Client: The target is dynein light chain from Paragonimus: MAQQTKATIIKAEMSDEAQEDAVHTAAEALDRFQEVTEIPEFIKKEFDKKYGPSWHCIVGTNFCSYFTHLQECFIYFSLNGRDYLLFKTPATERLDA

The starting design is a 63-residue minibinder: RIRVRVDGEEVPPVVVLKDGNYYFDFQIRGVTFPIQITELSREEIVAIIDVDGREYRVVITPN

How does it sit?

Consultant: All structures and binding effects here are computed, not measured in a laboratory. Binder strand 5 pairs with the target through backbone hydrogen bonds, Val46 to target Val59 and Ile48 to target Cys57. Strand 4 does likewise, Gln36 to target Cys64 and Thr38 to target Asn62. Alongside, binder Asp50 and Arg57 form salt bridges with Lys44 and Glu41 on a target helix. This design is the reference until a step improves on it.

Client: What does Glu44Leu + Ile45Met + Asp50Gly + Gly53Pro do?

Consultant: Binder Glu44 skims the target around Val59, Ile45 rests on target Phe63, Asp50 engages target Lys44, Ser54 and His56, and Gly53 has no lasting contact. Predicted binding is far weaker, with no reliable placement. Losing the salt bridge or distorting the backbone could contribute, but no change is isolated.

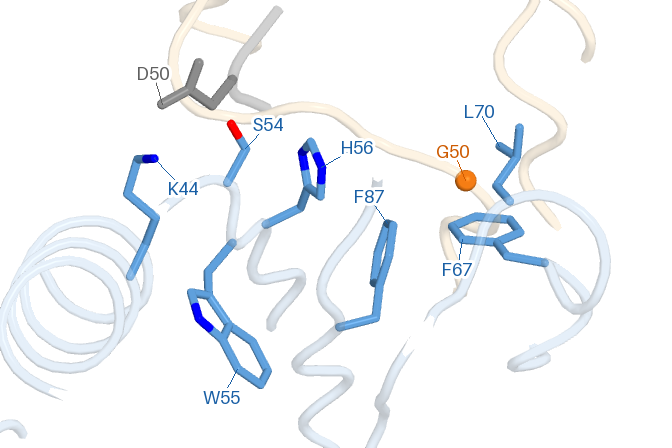
Asp50Gly overlaid on the reference pose near target Lys44, Ser54 and His56, with the old side chain gray, the new orange and target residues blue. In every panel, a dashed line is a polar contact in that particular model; the discussion ignores those that don't recur across predictions.

Client: And Ile37Val?

Consultant: Ile37, on strand 4, only brushes target Asn62 and Phe63. Predicted affinity is about the same. Valine brushes both too, suggesting that the extra methyl group does little.

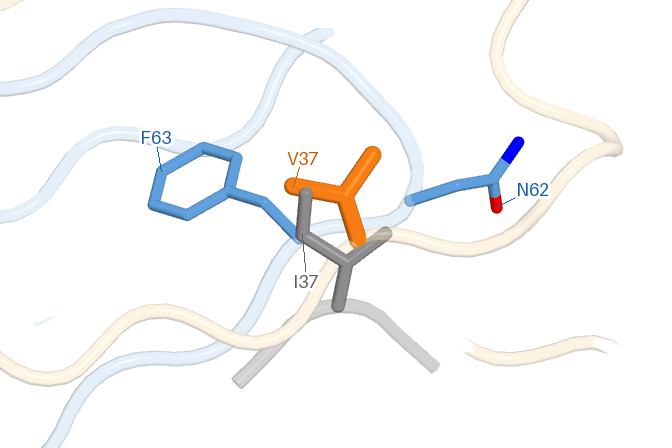
Ile37Val beside target Asn62 and Phe63.

Client: What about Ile37Thr + Glu39Arg + Glu55Ala + Arg57Leu?

Consultant: Besides Ile37's light contacts, loop residue Glu39 leans on target Asn62. On strand 6, Glu55 meets target Lys44 near acidic Glu41 and Asp48, while Arg57 bonds to target Thr37 and Glu41. Predicted binding hardly moves. Thr37 of the binder meets target Phe63, Arg39 loses contact, and Ala55 and Leu57 merely graze the helix. Relieved repulsion may offset the lost bonds.

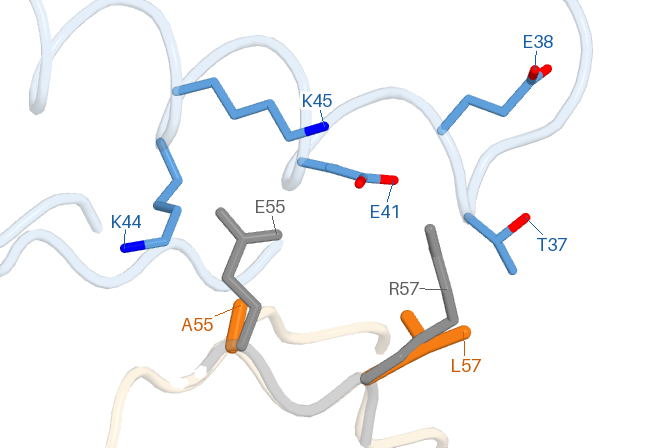
Glu55Ala + Arg57Leu facing target Thr37, Glu41 and Lys44.

Client: How does Glu39Leu fare?

Consultant: This replaces the same glutamate against target Asn62. The variant is predicted to bind far more weakly and has no dependable pose. Since arginine was tolerated amid other changes without keeping that contact, this loop may need a polar residue more than any particular partner.

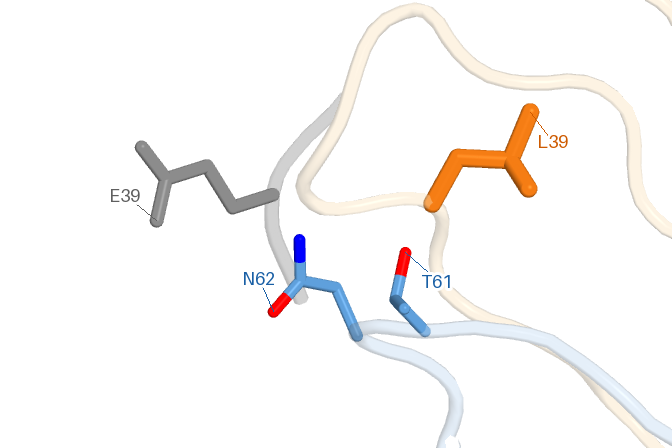
Glu39Leu overlaid on the reference pose near target Thr61 and Asn62.

Client: And Ile35Arg + Glu43Ile + Glu44Ile + Asp52Asn?

Consultant: All make glancing contacts: Ile35 on strand 4 with target Ile58 and Phe67, and loop residues Glu43, Glu44 and Asp52 around target Thr61, Val59 and Ala91, respectively. Predicted affinity is much lower, and the binder's position becomes uncertain. A charge near hydrophobic target residues could be responsible, as could a greasier loop.

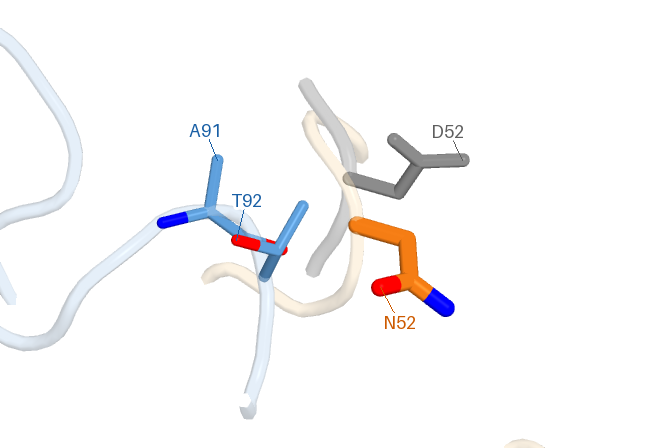
Asp52Asn near target Ala91 and Thr92.

Client: What happens with Val46Phe?

Consultant: Val46 lies against target Thr37 and Pro40. Predicted binding is essentially unchanged. Phenylalanine keeps the backbone bond and trades target Pro40 for Val36, apparently an even exchange of hydrophobic surface.

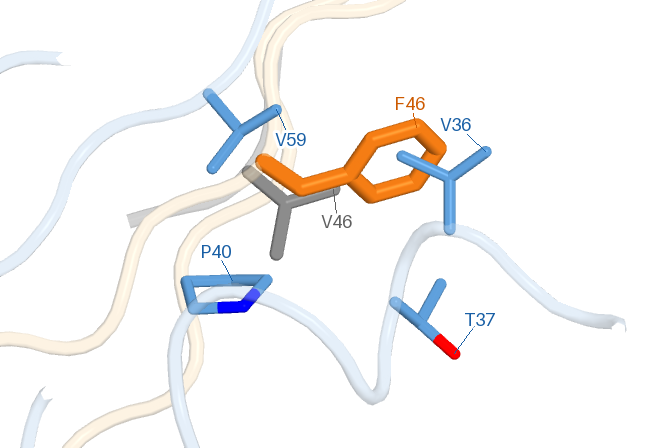
Val46Phe among target Val36, Thr37, Pro40 and Val59.

Client: And Pro34Phe?

Consultant: Pro34, on strand 4, sits on target Phe67. Predicted affinity stays level. Unlike proline, phenylalanine has a backbone NH, and it pairs with target Tyr66 while also touching Thr68. The contacts don't explain why this brings no gain.

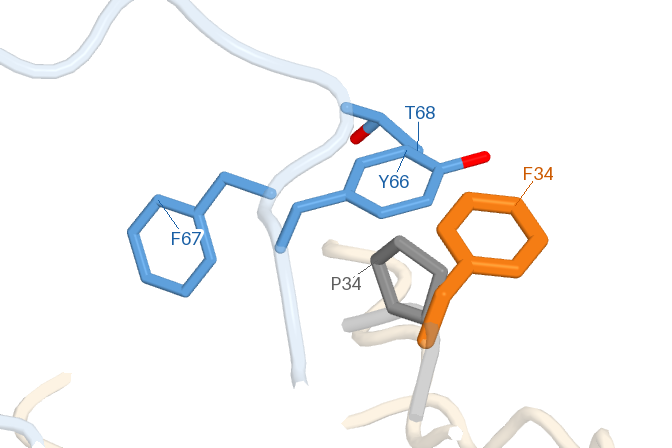
Pro34Phe beside target Tyr66, Phe67 and Thr68.

Client: What does Glu55Asp do?

Consultant: Glu55 touches target Lys44, close to the like charges of target Glu41 and Asp48. The variant is predicted to bind about as tightly. Aspartate forms a salt bridge with that lysine, but an exposed ion pair competes with water and may add little.

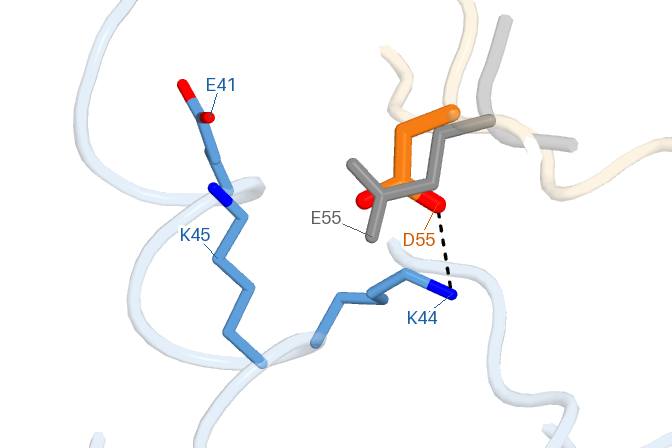
Glu55Asp near target Glu41, Lys44 and Lys45.

Client: How about Pro34Gly + Ile49Leu + Asp50Glu + Asp52Asn?

Consultant: The old residues meet target Phe67, His56, Lys44 and, faintly, Ala91, respectively. Predicted binding is comparable. Gly34 pairs with target Tyr66, Leu49 stays on target His56, Glu50 keeps the salt bridge, and Asn52 reaches target Glu93. The mostly conservative changes seem to preserve what matters.

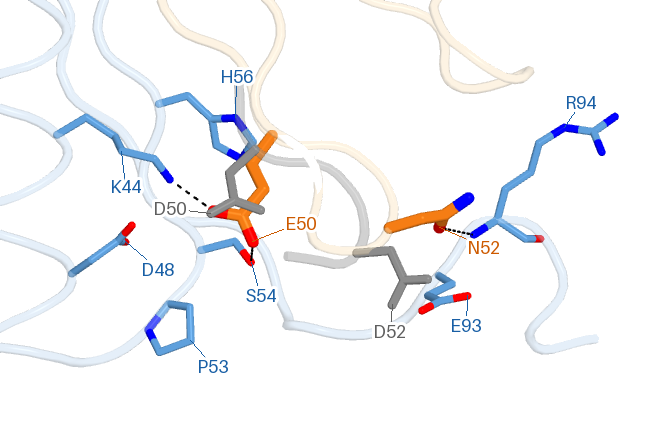
Asp50Glu + Asp52Asn with target Lys44, Ser54, His56 and Glu93.

Client: And Ser41Ala + Ile48Ala + Ile49Leu + Glu55Thr?

Consultant: Loop residue Ser41 hydrogen-bonds to target Thr61, and Ile48 presses against target Pro40, Glu41 and Lys44. Ile49 meets target His56, while Glu55 lies near the helix's acids. Predicted affinity is higher, so this becomes the reference, with all four changes carried forward.

Ala41 loses the hydrogen bond, Ala48 keeps its backbone pairing, Leu49 sits lightly, and Thr55 contacts target Lys44 and Lys45. A smaller residue against the helix and less negative charge beside it may ease the fit, though no single change can take the credit.

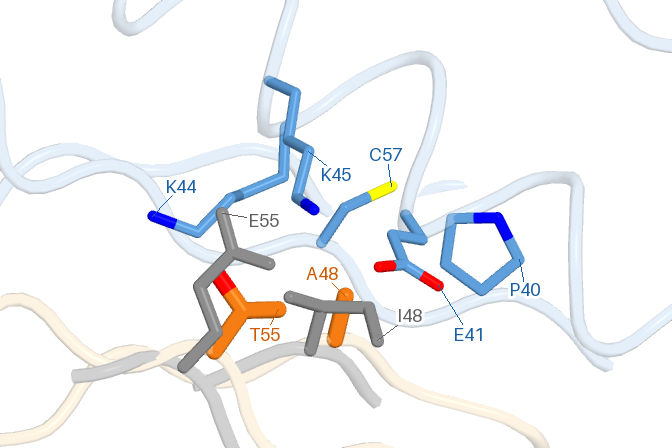
Ile48Ala + Glu55Thr against target Pro40, Glu41, Lys44, Lys45 and Cys57.

Client: What does Thr38Lys do on this reference?

Consultant: Thr38 pairs its backbone with target Asn62. There is no real shift in predicted affinity. Lysine only grazes that residue, yet the looser contact carries no evident cost here.

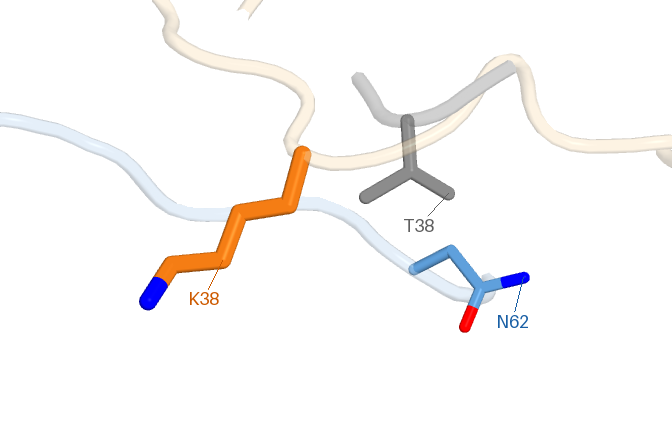
Thr38Lys beside target Asn62.

Client: And Phe24Val?

Consultant: Phe24, on strand 3, has no persistent contact with the target. The variant is predicted to bind far more tightly and becomes the reference. Valine makes no such contact either, although binder Ala48 now reaches target Lys44. That hardly explains so large a gain; the smaller, strand-favoring residue may help the binder's own sheet settle.

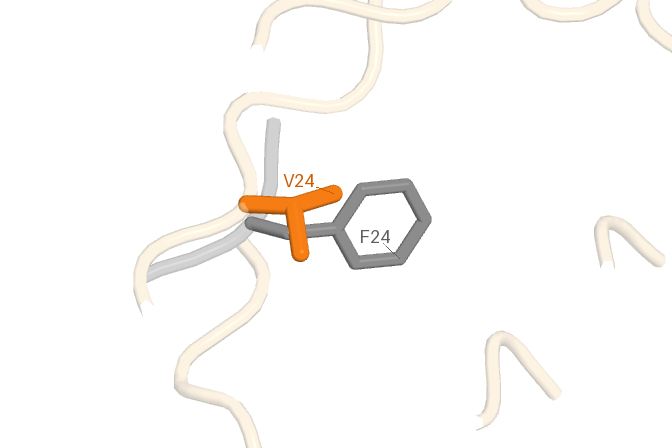
Phe24Val, with no target residue near enough to draw.

Client: What about Thr38Lys with Val24 in place?

Consultant: Thr38 still pairs with target Asn62. This time predicted binding is weaker. Lysine keeps the backbone bond and lies against that asparagine, so the contacts offer no clear cause. A change's effect evidently can depend on the rest of the binder.

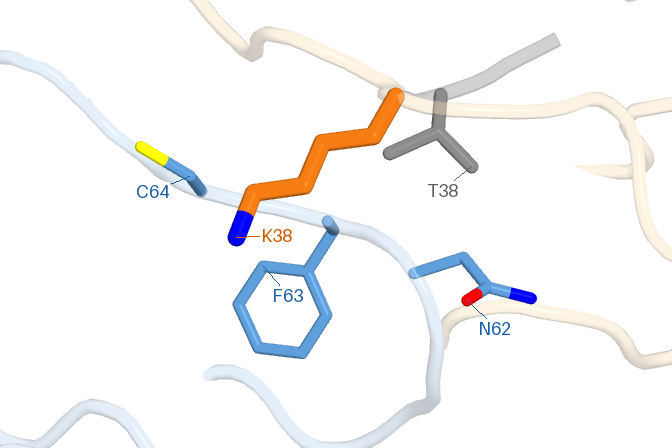
Thr38Lys with target Asn62, Phe63 and Cys64.

Client: And Ile45Phe?

Consultant: Ile45, on strand 5, rests on target Phe63. Predicted affinity is lower. The ring keeps that contact and adds target Gly60, but may be too bulky where the strands meet.

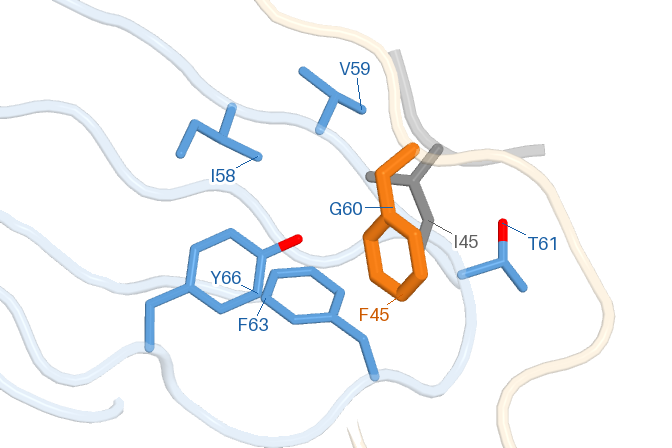
Ile45Phe near target Ile58, Gly60 and Phe63.

Client: How does Gly30Tyr + Phe33Ile + Ile35Leu + Gln36Tyr fare?

Consultant: Loop residue Gly30 has no regular partner. Along strand 4, Phe33 now skims target His56, Ile35 sits on target Ile58, and Gln36 pairs with target Cys64. This variant is predicted to bind more weakly. Tyr30 stays free, Ile33 meets target Phe67 and Leu95, Leu35 shifts to target Ser65, and Tyr36 adds target Tyr66. Leaving the hydrophobic Ile58 may outweigh the additions, but the changes cannot be separated.

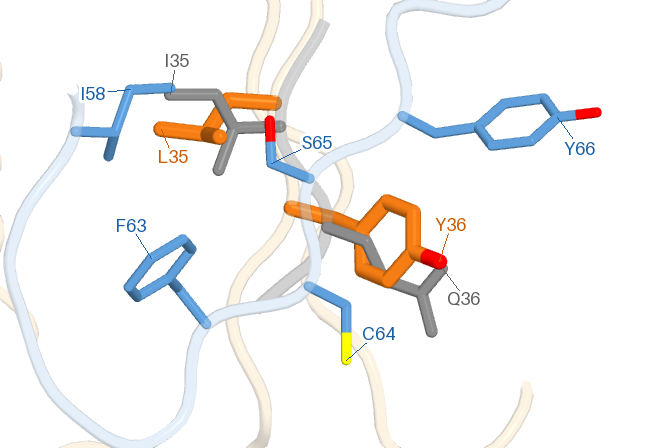
Gln36Tyr + Ile35Leu with target Ile58, Cys64, Ser65 and Tyr66.

Client: What about Leu49Tyr?

Consultant: Leu49 lies against target His56. Predicted binding holds steady. Tyrosine also reaches target Ile58, while binder Ala48 slips off target Lys44, so gain and loss may cancel.

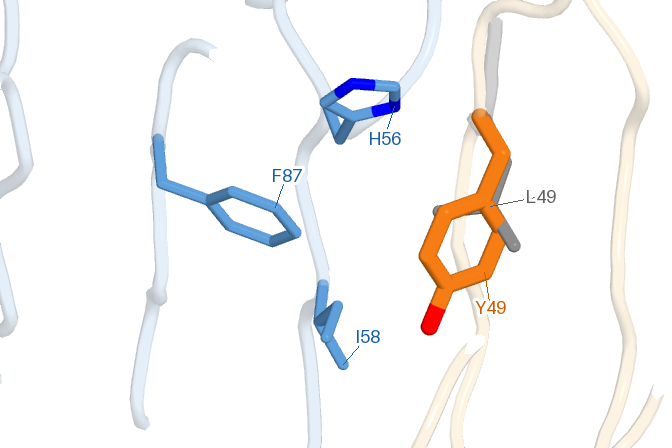
Leu49Tyr beside target His56, Ile58 and Phe87.

Client: And Ala47Tyr?

Consultant: Ala47, in the middle of strand 5, faces target Ile58. Predicted binding is weaker. Tyrosine keeps that partner, but binder Val46, Asp50 and Thr55 lose packing against target Val59, Lys44 and Lys45, respectively. Despite some new contacts elsewhere, the large ring probably disturbs the strand's seating.

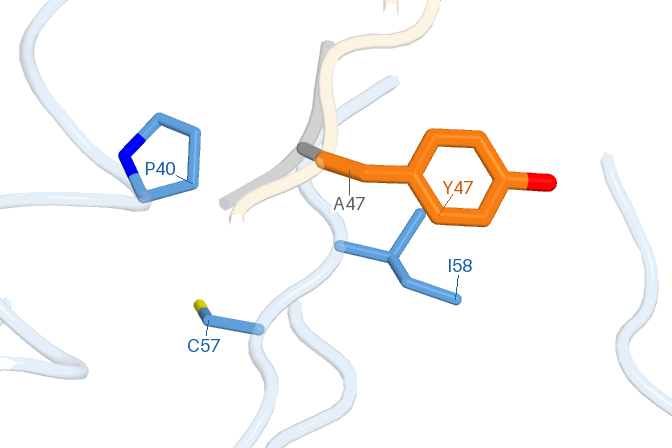
Ala47Tyr with target Pro40, Cys57 and Ile58.

Client: What does Glu44Ser do?

Consultant: Binder Glu44, in the loop before strand 5, brushes target Val59 and Gly60. Predicted affinity is lower. Serine grazes only Val59, a small difference that explains little. The glutamate may instead support the loop's shape or charge balance.

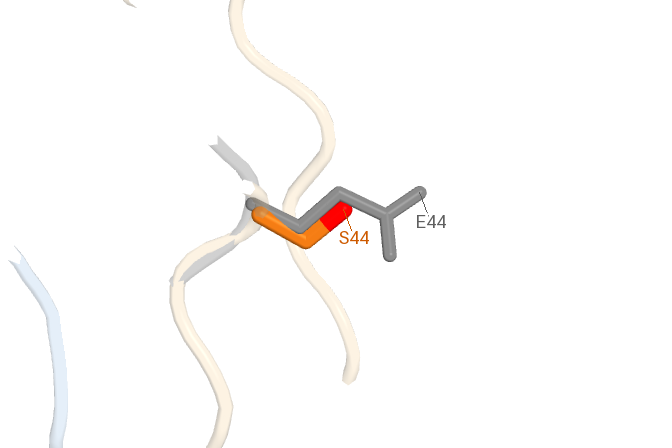
Glu44Ser, with no target residue close enough to show.

Client: And Thr38Ser?

Consultant: Thr38 makes the backbone link to target Asn62. Predicted affinity is much the same. Serine preserves the link, and binder Gln36 and Glu43 gain hydrogen bonds to target Ser65 and Thr61, while Ala48 loses target Lys44. A small hydroxyl side chain seems sufficient.

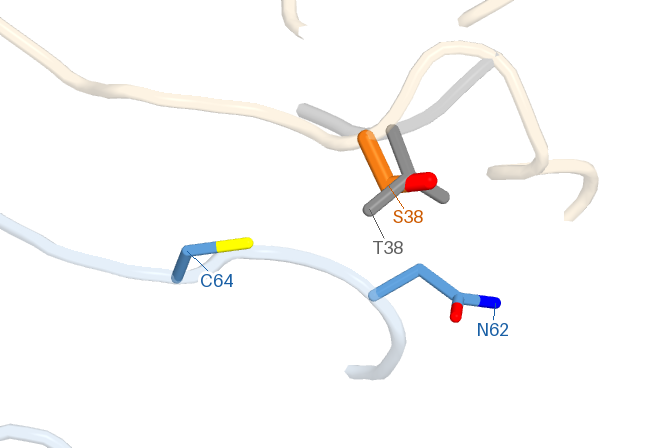
Thr38Ser beside target Asn62 and Cys64.

Client: Which design comes out best overall?

Consultant: It carries Phe24Val + Ser41Ala + Ile48Ala + Ile49Leu + Glu55Thr, and its predicted binding is far stronger than the starting design's: RIRVRVDGEEVPPVVVLKDGNYYVDFQIRGVTFPIQITELAREEIVAALDVDGRTYRVVITPN

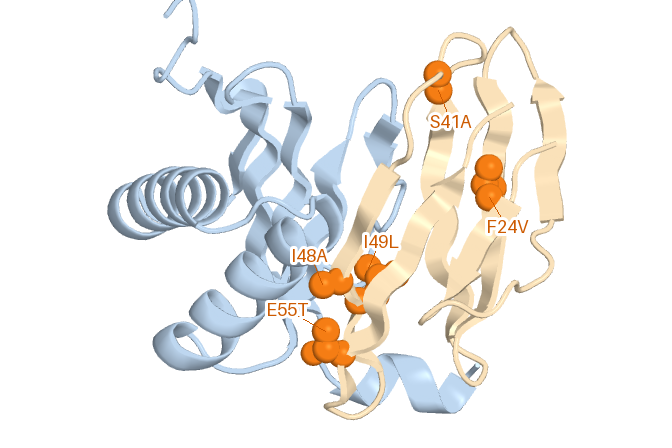
The whole final complex, with the target pale blue, the binder pale orange and side chains that differ from the start as orange spheres.

Client: So what does this target want from a binder?

Consultant: The predictions favor backbone pairing on two strands: binder positions 46 and 48 with target Val59 and Cys57, and positions 36 and 38 with target Cys64 and Asn62. Around these, they favor modest hydrophobic side chains, with Ile35 and Ala47 on target Ile58 and Ile45 on target Phe63, plus threonine or serine at 38. Aromatic rings are tolerated at 34, 46 and 49 but bring no predicted gain.

Against the target helix, the favored design combines small Ala48 with neutral Thr55, though these arrived together with other changes. Its Asp50 and Arg57 bridge to target Lys44 and Glu41, although the arginine was dispensable in one combination. Away from the interface, valine is strongly preferred to phenylalanine at 24.

The predictions argue against large rings at binder positions 45 and 47, lysine at 38, leucine at 39 and giving up Glu44. Extra contacts alone do not ensure higher predicted affinity; side chains that let the paired strands sit undisturbed appear to matter more.